Student: The target is a DUF211 domain-containing protein from Thermoproteaceae: MVGLRRVVLDVDVPSSISTVELADKLGRVSGVKAVNITVTDTDVEVLGLVIVIEGDNIDYNGVKGVIEDLGGAIRSVDQVIVGEYILEINPQLLKEK

The starting antibody Fv, numbered sequentially along each chain, is: VH: EVQLQQSGVELVRAGSSVKMSCKASGYTDTDYGMNWVKQRPGQGLEWIGYNLIDNGKATYNEKFKGKTTLTVDKSSNTAYMQLRSLTSEDSAVYFCARDPSPKRYRRFDYWGQGTTLTVSS VL: DIQMTQIPSSLSASLGDRVSISCRASQDVNNYLNWYQQKPDGTIKLLIYFARNLRSGVPSRFSGSGSGTDYSLTISNLEQEDIATYFCQQVNSLPLTFGGGTKLEIK

Predicted complex (target, then binder):
Amino acid sequence: MVGLRRVVLDVDVPSSISTVELADKLGRVSGVKAVNITVTDTDVEVLGLVIVIEGDNIDYNGVKGVIEDLGGAIRSVDQVIVGEYILEINPQLLKEK
Amino acid sequence: EVQLQQSGVELVRAGSSVKMSCKASGYTDTDYGMNWVKQRPGQGLEWIGYNLIDNGKATYNEKFKGKTTLTVDKSSNTAYMQLRSLTSEDSAVYFCARDPSPKRYRRFDYWGQGTTLTVSS
Amino acid sequence: DIQMTQIPSSLSASLGDRVSISCRASQDVNNYLNWYQQKPDGTIKLLIYFARNLRSGVPSRFSGSGSGTDYSLTISNLEQEDIATYFCQQVNSLPLTFGGGTKLEIK
């Protein structure tokens, strides 16, 4: 069985949402071992976030549910890694191509 | 306080063109979108399109693409909408409305007072 | 295009009442939904963004709810100043589209 190891999400949330609370709730989702939330855009009312989640057989629907329950929305899924280990792409190979 | 001041009432003949303006004040950032909305009685609100103020790029509702031209003068923080080949269908109130974050969550946080256009045959 | 259907088109209620306005999208709008108030003099203001978030300065008697395709605006303890037409707007995808409006009157 091949499991989800990393997902990178572009997310909008209301600016009233605690990113600490969001990170804590995401960290409790089945299969999640680490959560990184980085604020990439702000205005008075809305935060743009990049959320990186790593783990072992991550429950993606659980991740999505936590985000939506807090009033946010996933704009895009920017990276997905599945398998027994995290396969990193050499940035130099992407640049050369 | 952000204010959007629109140009005055327009009475024009069918077949002609009109250009109306929307001047923003009380806001120093140029990283916003200026939207235009049409309101006819009984038709509700229709989104026409917007300009990005910082570079003037226009994005149109396909329904209005042949009817309208949206432009900006960044130095005066003023947006313009030109309507051409006017018919009675174009008689409406036209609003400008600011979107403070057009690449993330679109919302119209400030609205102009509206410009009433009446097209006579 | 995402079609937005508002129900009812008009509504008559008494001061102090609780009223709800329904907004249905033809497809999932993922909480990318706003509510606007147009006063009788024609002025428009944003009440609620991101489906349920009150804009600063909007009275707490206004609330938004819903998800997916079905959303609602609720006004509790109706006041005279709430006489207006209310519009929903989806901002999930272009073209941006509005509901047909709900005209609220006090009887």
């Amino acid at each position: 069985m091949v499991g989800l190891r990393r997902v990178v999400l572009d997310v909008d949330v209301p600016s009233s949402i605690s990113t600490v609370e969001l990170a804590d709730k995401l960290g409790r989702v089945s299969g999640v071992k680490a959560v990184n939330i980085t604020v990439t855009d702000t205005d008075v009312e809305v935060l743009g976030l990049v959320i990186v989640i790593e783990g072992d057989n991550i429950d993606y629907n659980g991740v999505k549910g936590v985000i939506e329950d807090l009033g946010g929305a996933i704009r895009s899924v920017d990276q997905v890694i599945v398998g027994e280990y995290i396969l990193e792409i050499n940035p130099q190979l992407l640049k050369e191509k | 306080e952000v204010q959007l001041q629109q140009s005055g009432v327009e009475l024009v003949r069918a077949g002609s063109s009109v250009k109306m303006s929307c001047k923003a004040s009380g806001y120093t950032d140029t990283d916003y979108g200026m939207n235009w909305v049409k309101q006819r009685p009984g038709q509700g609100l229709e989104w026409i399109g917007y300009n990005l103020i910082d570079n003037g790029k226009a994005t149109y509702n396909e329904k209005f693409k042949g009817k309208t031209t949206l432009t900006v003068d960044k130095s005066s923080n003023t947006a313009y909408m030109q309507l051409r080949s006017l018919t009675s269908e174009d008689s409406a109130v036209y609003f400008c409305a600011r979107d403070p974050s057009p690449k993330r969550y679109r919302r119209f946080d400030y609205w102009g007072q509206g410009t009433t256009l009446t097209v006579s045959s | 295009d995402i079609q937005m259907t508002q129900i009812p088109s008009s509504l008559s209620a008494s001061l102090g009442d609780r009223v709800s306005i329904s907004c249905r999208a033809s497809q999932d709008v993922n909480n990318y939904l706003n509510w606007y108030q147009q006063k009788p003099d024609g002025t428009i203001k944003l009440l609620i963004y991101f489906a349920r978030n009150l804009r600063s300065g909007v009275p707490s008697r206004f609330s938004g709810s819903g998800s997916g395709t079905d959303y609602s605006l609720t006004i509790s303890n109706l006041e005279q100043e709430d006489i207006a037409t209310y519009f929903c707007q989806q901002v999930n995808s272009l073209p941006l589209t509005f509901g047909g409006g709900t005209k609220l009157e006090i009887k």

Tutor: All structures and binding effects here are model predictions, not experimental findings.

Student: The first mutant has heavy R107→E and light N30→V. R107 forms salt bridges with target D43 and E45, while N30 grazes target E68, A73 and I74. Does it retain, exceed or fall short of the starting design's binding?

Tutor: It is predicted to fall far short, with no reliable docked arrangement. A glutamate facing acidic residues probably turns attraction into repulsion, though the valine may contribute.

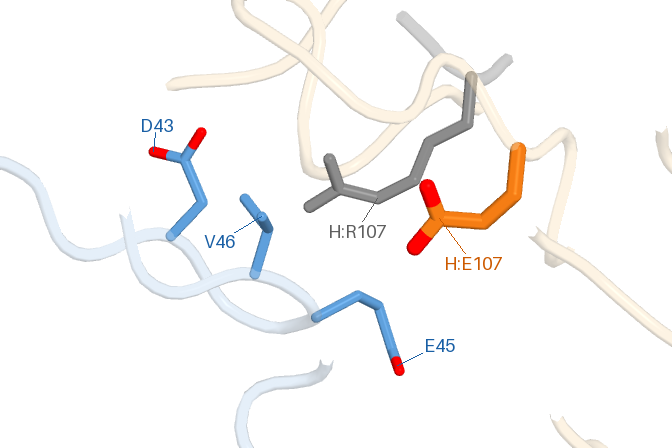
Heavy R107→E beside target D43, E45 and V46, with the old side chain gray, the new one orange and target residues blue. Only one of the repeated predictions is pictured each time, with dashes for its possible hydrogen bonds; the text follows the consensus of the predictions, so the two can differ.

Student: Do light N30→F and Y32→R make it stick better? N30 has only those faint contacts; Y32 hydrogen-bonds to target D12 and rests against A73.

Tutor: No, predicted binding is much worse, and the model cannot place the binder with confidence. Arginine could pair with aspartate, but may be a poor substitute for a flat ring here.

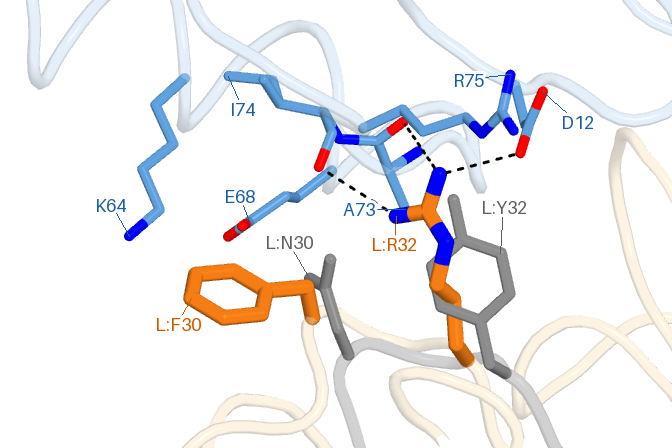
Light Y32→R and N30→F near target D12, E68, A73, I74 and R75.

Student: What do light F50→G and R55→H do to affinity? F50 lies against target D12, V13, P14, V46, G72 and A73, and R55 forms a salt bridge with target E45.

Tutor: They raise predicted affinity, making this the working design. H55 hydrogen-bonds to and packs against target E45, while G50 just brushes G71. Light N31, Y32 and R52 gain contacts with target G72, R75 and G71 respectively. The loops may settle differently, but neither swap can take sole credit.

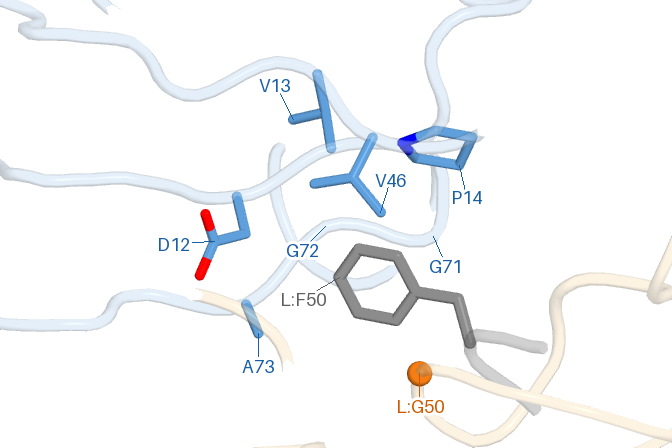
Light F50→G near target D12, P14, V46, G71, G72 and A73.

Student: Next come heavy R104→M and light R52→W. R104 has salt bridges to target D10 and D12 and bonds to the V11 backbone; R52 bonds to the target E68 backbone and touches G71. Is the working design's binding retained?

Tutor: The prediction falls far short. M104 lies along target D41 to D43 and V46 to G48, and W52 only skims E68 and D69. Greasy contact seems poor compensation for lost salt bridges and hydrogen bonds.

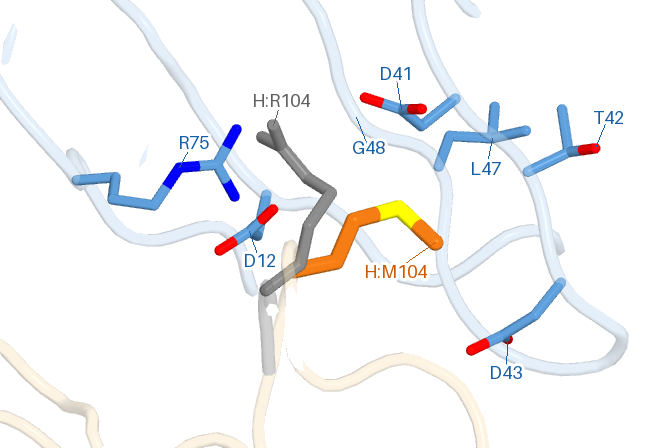
Heavy R104→M among target D12, D41, D43, G48 and R75.

Student: Do heavy Y105→L and light R52→K improve binding? Y105 packs against target D12 and V46, and R52 meets target E68 and G71.

Tutor: No, predicted binding stays roughly level, so neither is kept. Both replacements preserve those contacts, suggesting that leucine supplies enough bulk and lysine a similar charged hydrogen-bond donor.

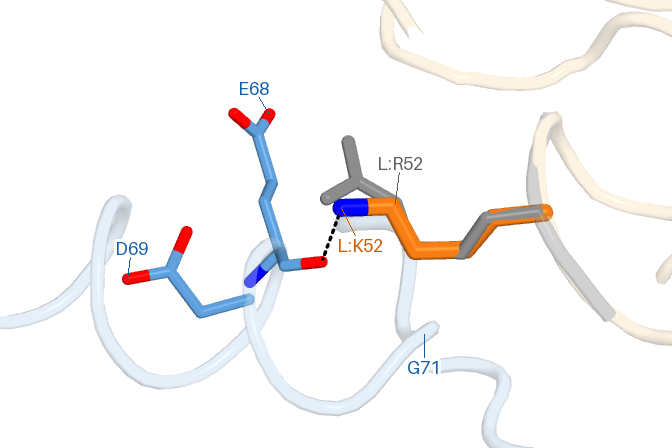
Light R52→K beside target E68, D69 and G71.

Student: How do light N31→I and N53→T affect affinity? N31 touches target E68 and bonds to the G72 backbone; N53 touches target P14 and bonds to the G71 backbone.

Tutor: They sharply reduce computed affinity, and no dependable pose emerges. Asparagine's amide suits exposed backbone; isoleucine cannot make such a bond, and threonine may not reach.

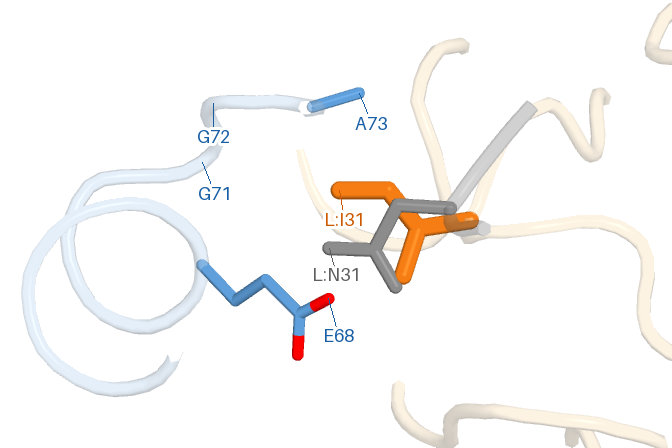
Light N31→I near target E68, G71, G72 and A73.

Student: Take light D28→E with N53→F. D28 grazes target K64, while N53 holds target P14 and G71. How does this mutant compare?

Tutor: It falls far below the working design in predicted binding. E28 gains a salt bridge to target K64 but approaches the like-charged E68. F53 keeps the packing without the backbone bond, again hinting that the amide matters.

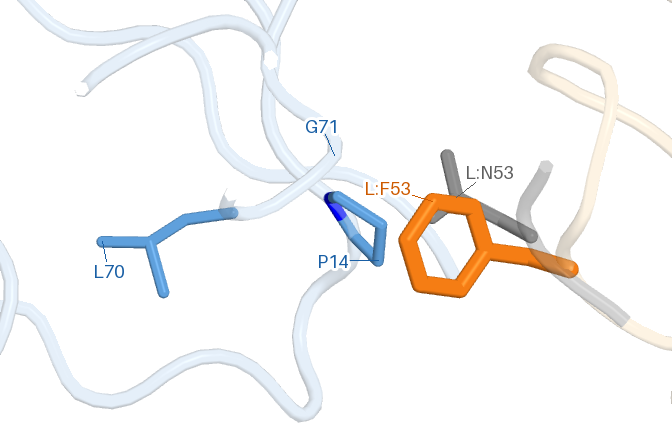
Light N53→F beside target P14, L70 and G71.

Student: Do light Y49→K and H55→Y tighten binding? Y49 packs against target E45 and V46 and bonds to the E45 backbone; H55 bonds to E45 too.

Tutor: No, modelled binding is worse. K49 forms a salt bridge with target E45, but Y55 hardly reaches it, and heavy R107 and light S56 lose their bonds to it. The added charge apparently cannot replace that network.

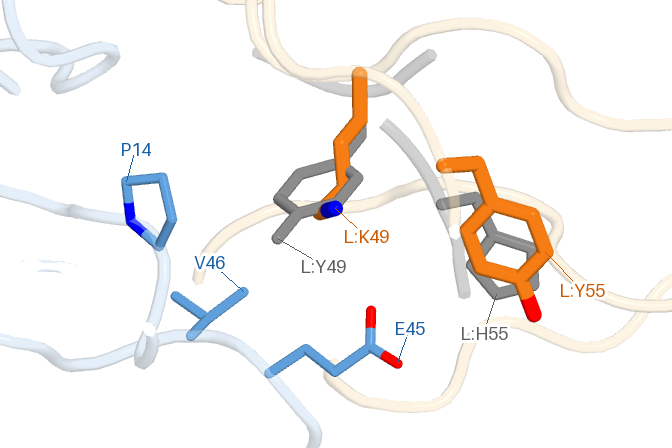
Light Y49→K and H55→Y near target P14, E45 and V46.

Student: What about affinity with heavy S101→L and Y105→T? S101 hydrogen-bonds to target D43, and Y105 leans on target D12 and V46.

Tutor: It is predicted to drop steeply. L101 packs against target D43 and V46, and T105 bonds to D12, while light N31 loses its bond to target G72. Covering a carboxylate with leucine may be costly, though the swaps cannot be separated.

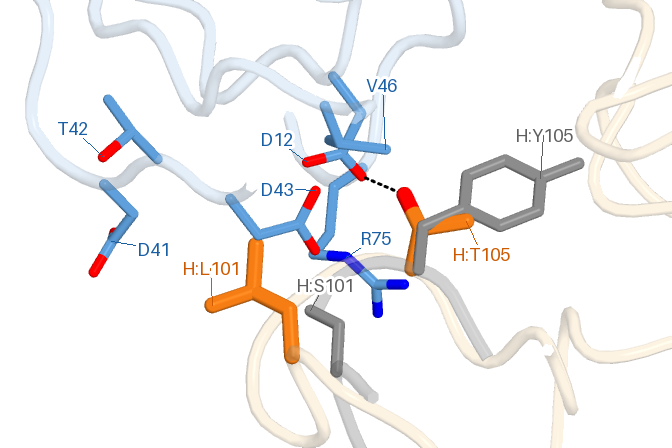
Heavy S101→L and Y105→T near target D12, D41, D43 and V46.

Student: Now heavy Y105→P with light S93→G. Y105 contacts target D12 and V46, and S93 has no lasting contact. Does this match the working design?

Tutor: It exceeds it in predicted binding and becomes the working design. P105's backbone bonds to target R75, while G93 stays clear. Heavy R106 gains a salt bridge to target D12 and heavy P100 meets D43, although heavy K103 and R104 give up some contacts. Proline plausibly reshapes the loop, with glycine's share unknown.

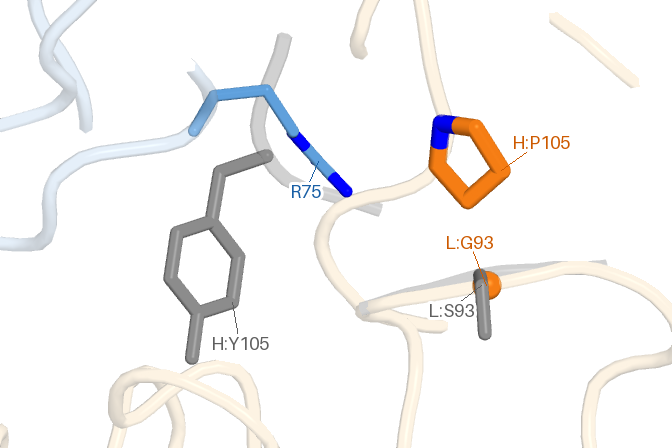
Heavy Y105→P and light S93→G with target R75, the old binder laid onto the new pose.

Student: Does it stick better with light G50→S and H55→N? G50 brushes target G71, and H55 bonds to and packs against target E45.

Tutor: No, predicted binding is much worse. S50 still just brushes target G71, but N55 loses steady contact, and heavy R107 and light Y49 let go of target E45. Histidine may help organize the residues around that glutamate.

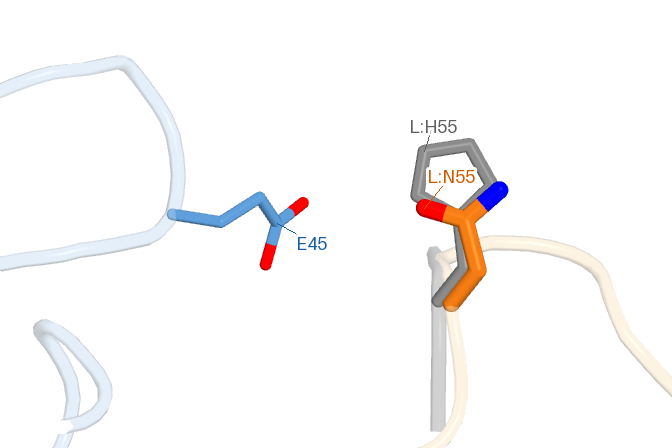
Light H55→N beside target E45.

Student: What do light R52→K and N92→G do to affinity? R52 contacts target E68 and G71, and N92 grazes target R75.

Tutor: They leave predicted affinity about the same and are not kept. K52 again reproduces arginine's contacts, and G92 gives up a touch that seems dispensable.

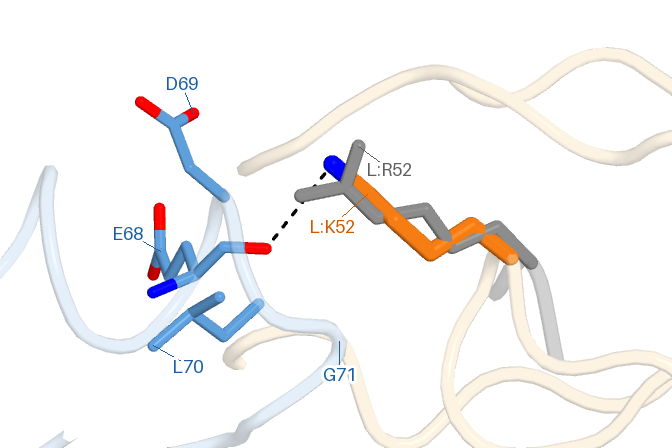
Light R52→K near target E68, D69, L70 and G71.

Student: Consider light D28→E and Y32→K. D28 has no stable contact, while Y32 packs along target D12 and A73 to R75, bonding to D12 and the backbone of A73 and R75. Does binding hold up?

Tutor: It is computed to fall far short. E28 merely grazes target K64, K32 keeps only R75, and light V91 loses its bond to target R75. A flexible lysine probably cannot cover the ring's surface, though D28→E may share the blame.

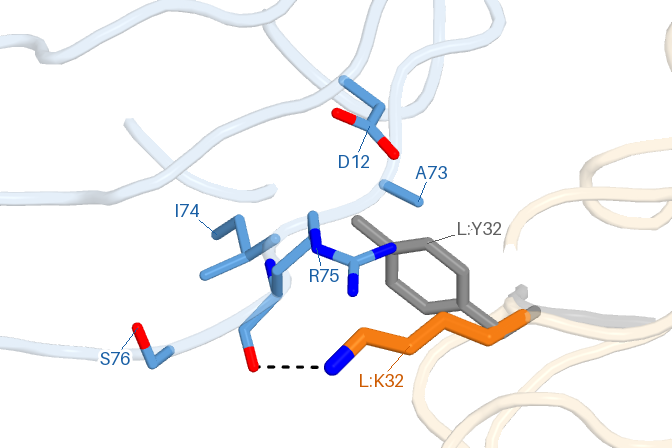
Light Y32→K near target D12, A73, I74 and R75.

Student: Do heavy R107→H and light V91→Y help? R107 pairs with target D43 and E45, and V91's backbone bonds to target R75.

Tutor: No, they greatly weaken predicted binding. H107 keeps only a hydrogen bond to target E45, Y91 scarcely touches R75, and light Y32 loses its bond to target D12. Shorter, mostly neutral histidine likely cannot span the acids, and the new tyrosine may disturb its neighbors.

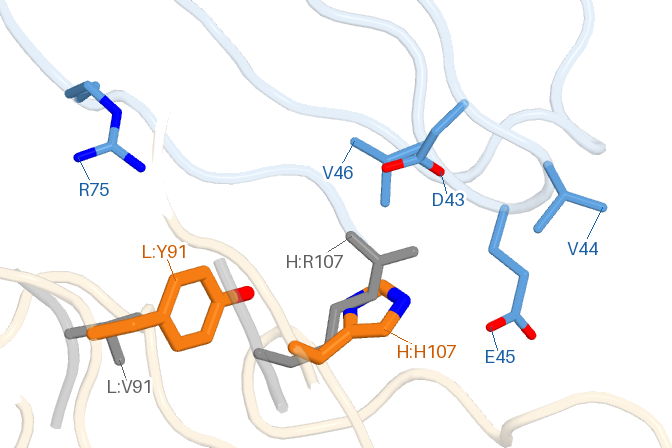
Heavy R107→H and light V91→Y near target D43, E45 and R75.

Student: How does affinity respond to light Y32→H and S56→T? Y32 links target D12 with A73 to R75, and S56's backbone bonds to target E45.

Tutor: The model reduces it. T56 adds a bond to target E45, and H32 still packs along A73 to R75 but loses D12. The smaller ring seems to do only part of tyrosine's job.

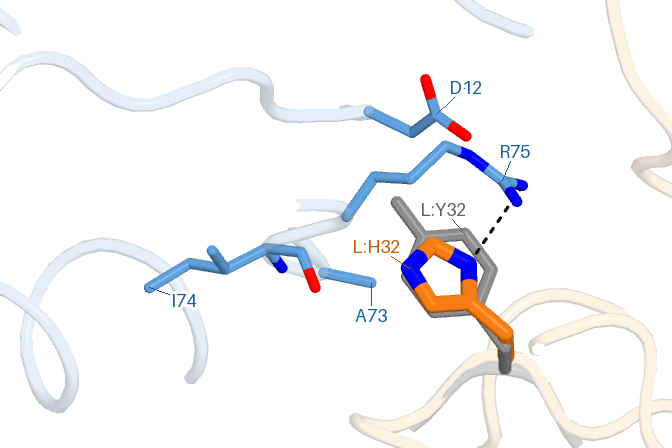
Light Y32→H beside target D12, A73, I74 and R75.

Student: Next are light G50→F and N92→Y. G50 only brushes target G71, and N92 target R75. Where does this mutant stand?

Tutor: It exceeds the working design in predicted binding and replaces it. F50 packs against target D12 and V46, Y92 skims I74 and R75, and light N30 gains a bond to the target I74 backbone. The restored ring probably fills useful space, so the earlier gain may have owed more to H55 than to glycine, though the surroundings have changed.

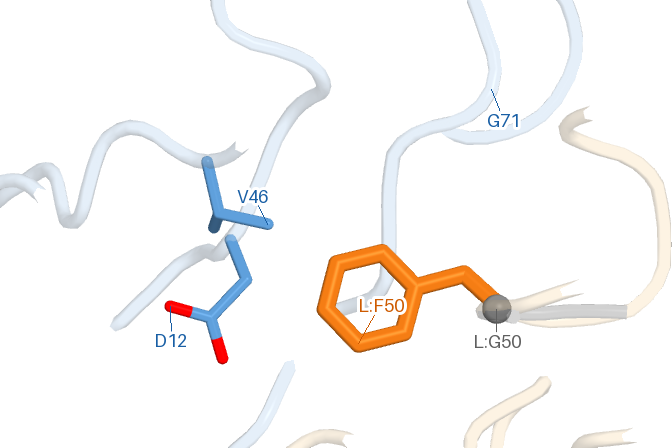
Light G50→F near target D12, V46 and G71.

Student: Do heavy P105→F and light H55→R improve binding? P105's backbone bonds to target R75, and H55 bonds to target E45.

Tutor: No, predicted binding is worse. F105 keeps the backbone bond and R55 forms a salt bridge with target E45, but light Y49 and S56 lose their contacts there, and acidic heavy D109 comes close to that glutamate. Arginine may unsettle the site, or the loop may miss proline's stiffness.

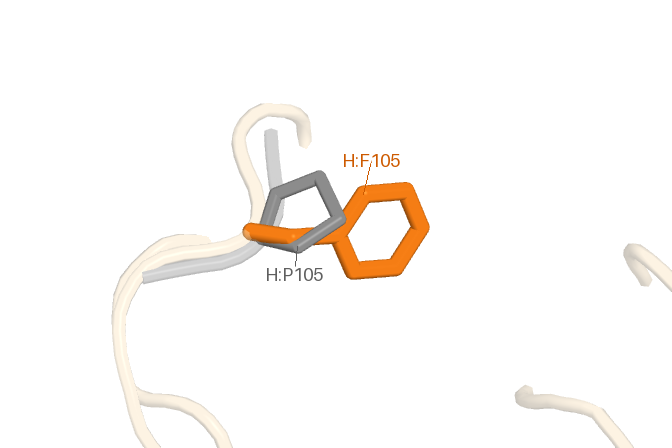
Heavy P105→F, with no target residue close enough to be drawn.

Student: Which design is best overall?

Tutor: The one carrying heavy Y105→P and light R55→H, N92→Y and S93→G, with light F50 restored. It is predicted to bind far better than the start, with a confidently modelled interface: VH: EVQLQQSGVELVRAGSSVKMSCKASGYTDTDYGMNWVKQRPGQGLEWIGYNLIDNGKATYNEKFKGKTTLTVDKSSNTAYMQLRSLTSEDSAVYFCARDPSPKRPRRFDYWGQGTTLTVSS VL: DIQMTQIPSSLSASLGDRVSISCRASQDVNNYLNWYQQKPDGTIKLLIYFARNLHSGVPSRFSGSGSGTDYSLTISNLEQEDIATYFCQQVYGLPLTFGGGTKLEIK

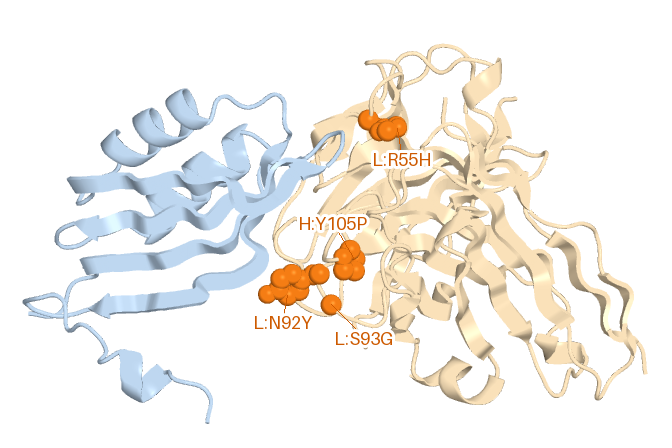
The final complex, with the target pale blue, the binder pale orange and side chains that differ from the start as orange spheres.

Student: So what does this target want from a binder?

Tutor: The predictions favor arginines at heavy 104, 106 and 107 against the acidic target residues D10, D12, D41, D43 and E45, with proline at heavy 105 apparently shaping the loop. On the light chain they favor Y32 spanning target D12 and A73 to R75, aromatic Y49 and F50 over target V46, and H55 at target E45. Light N53 offers an amide to the target G71 backbone, and light 52 accepts arginine or lysine.

Because swaps come in pairs, individual credit is tentative. Still, the predictions argue against removing the positive charge at heavy 104 or 107, replacing light Y32, putting greasy side chains where polar ones bond, or buying a new salt bridge at the expense of the network around target E45.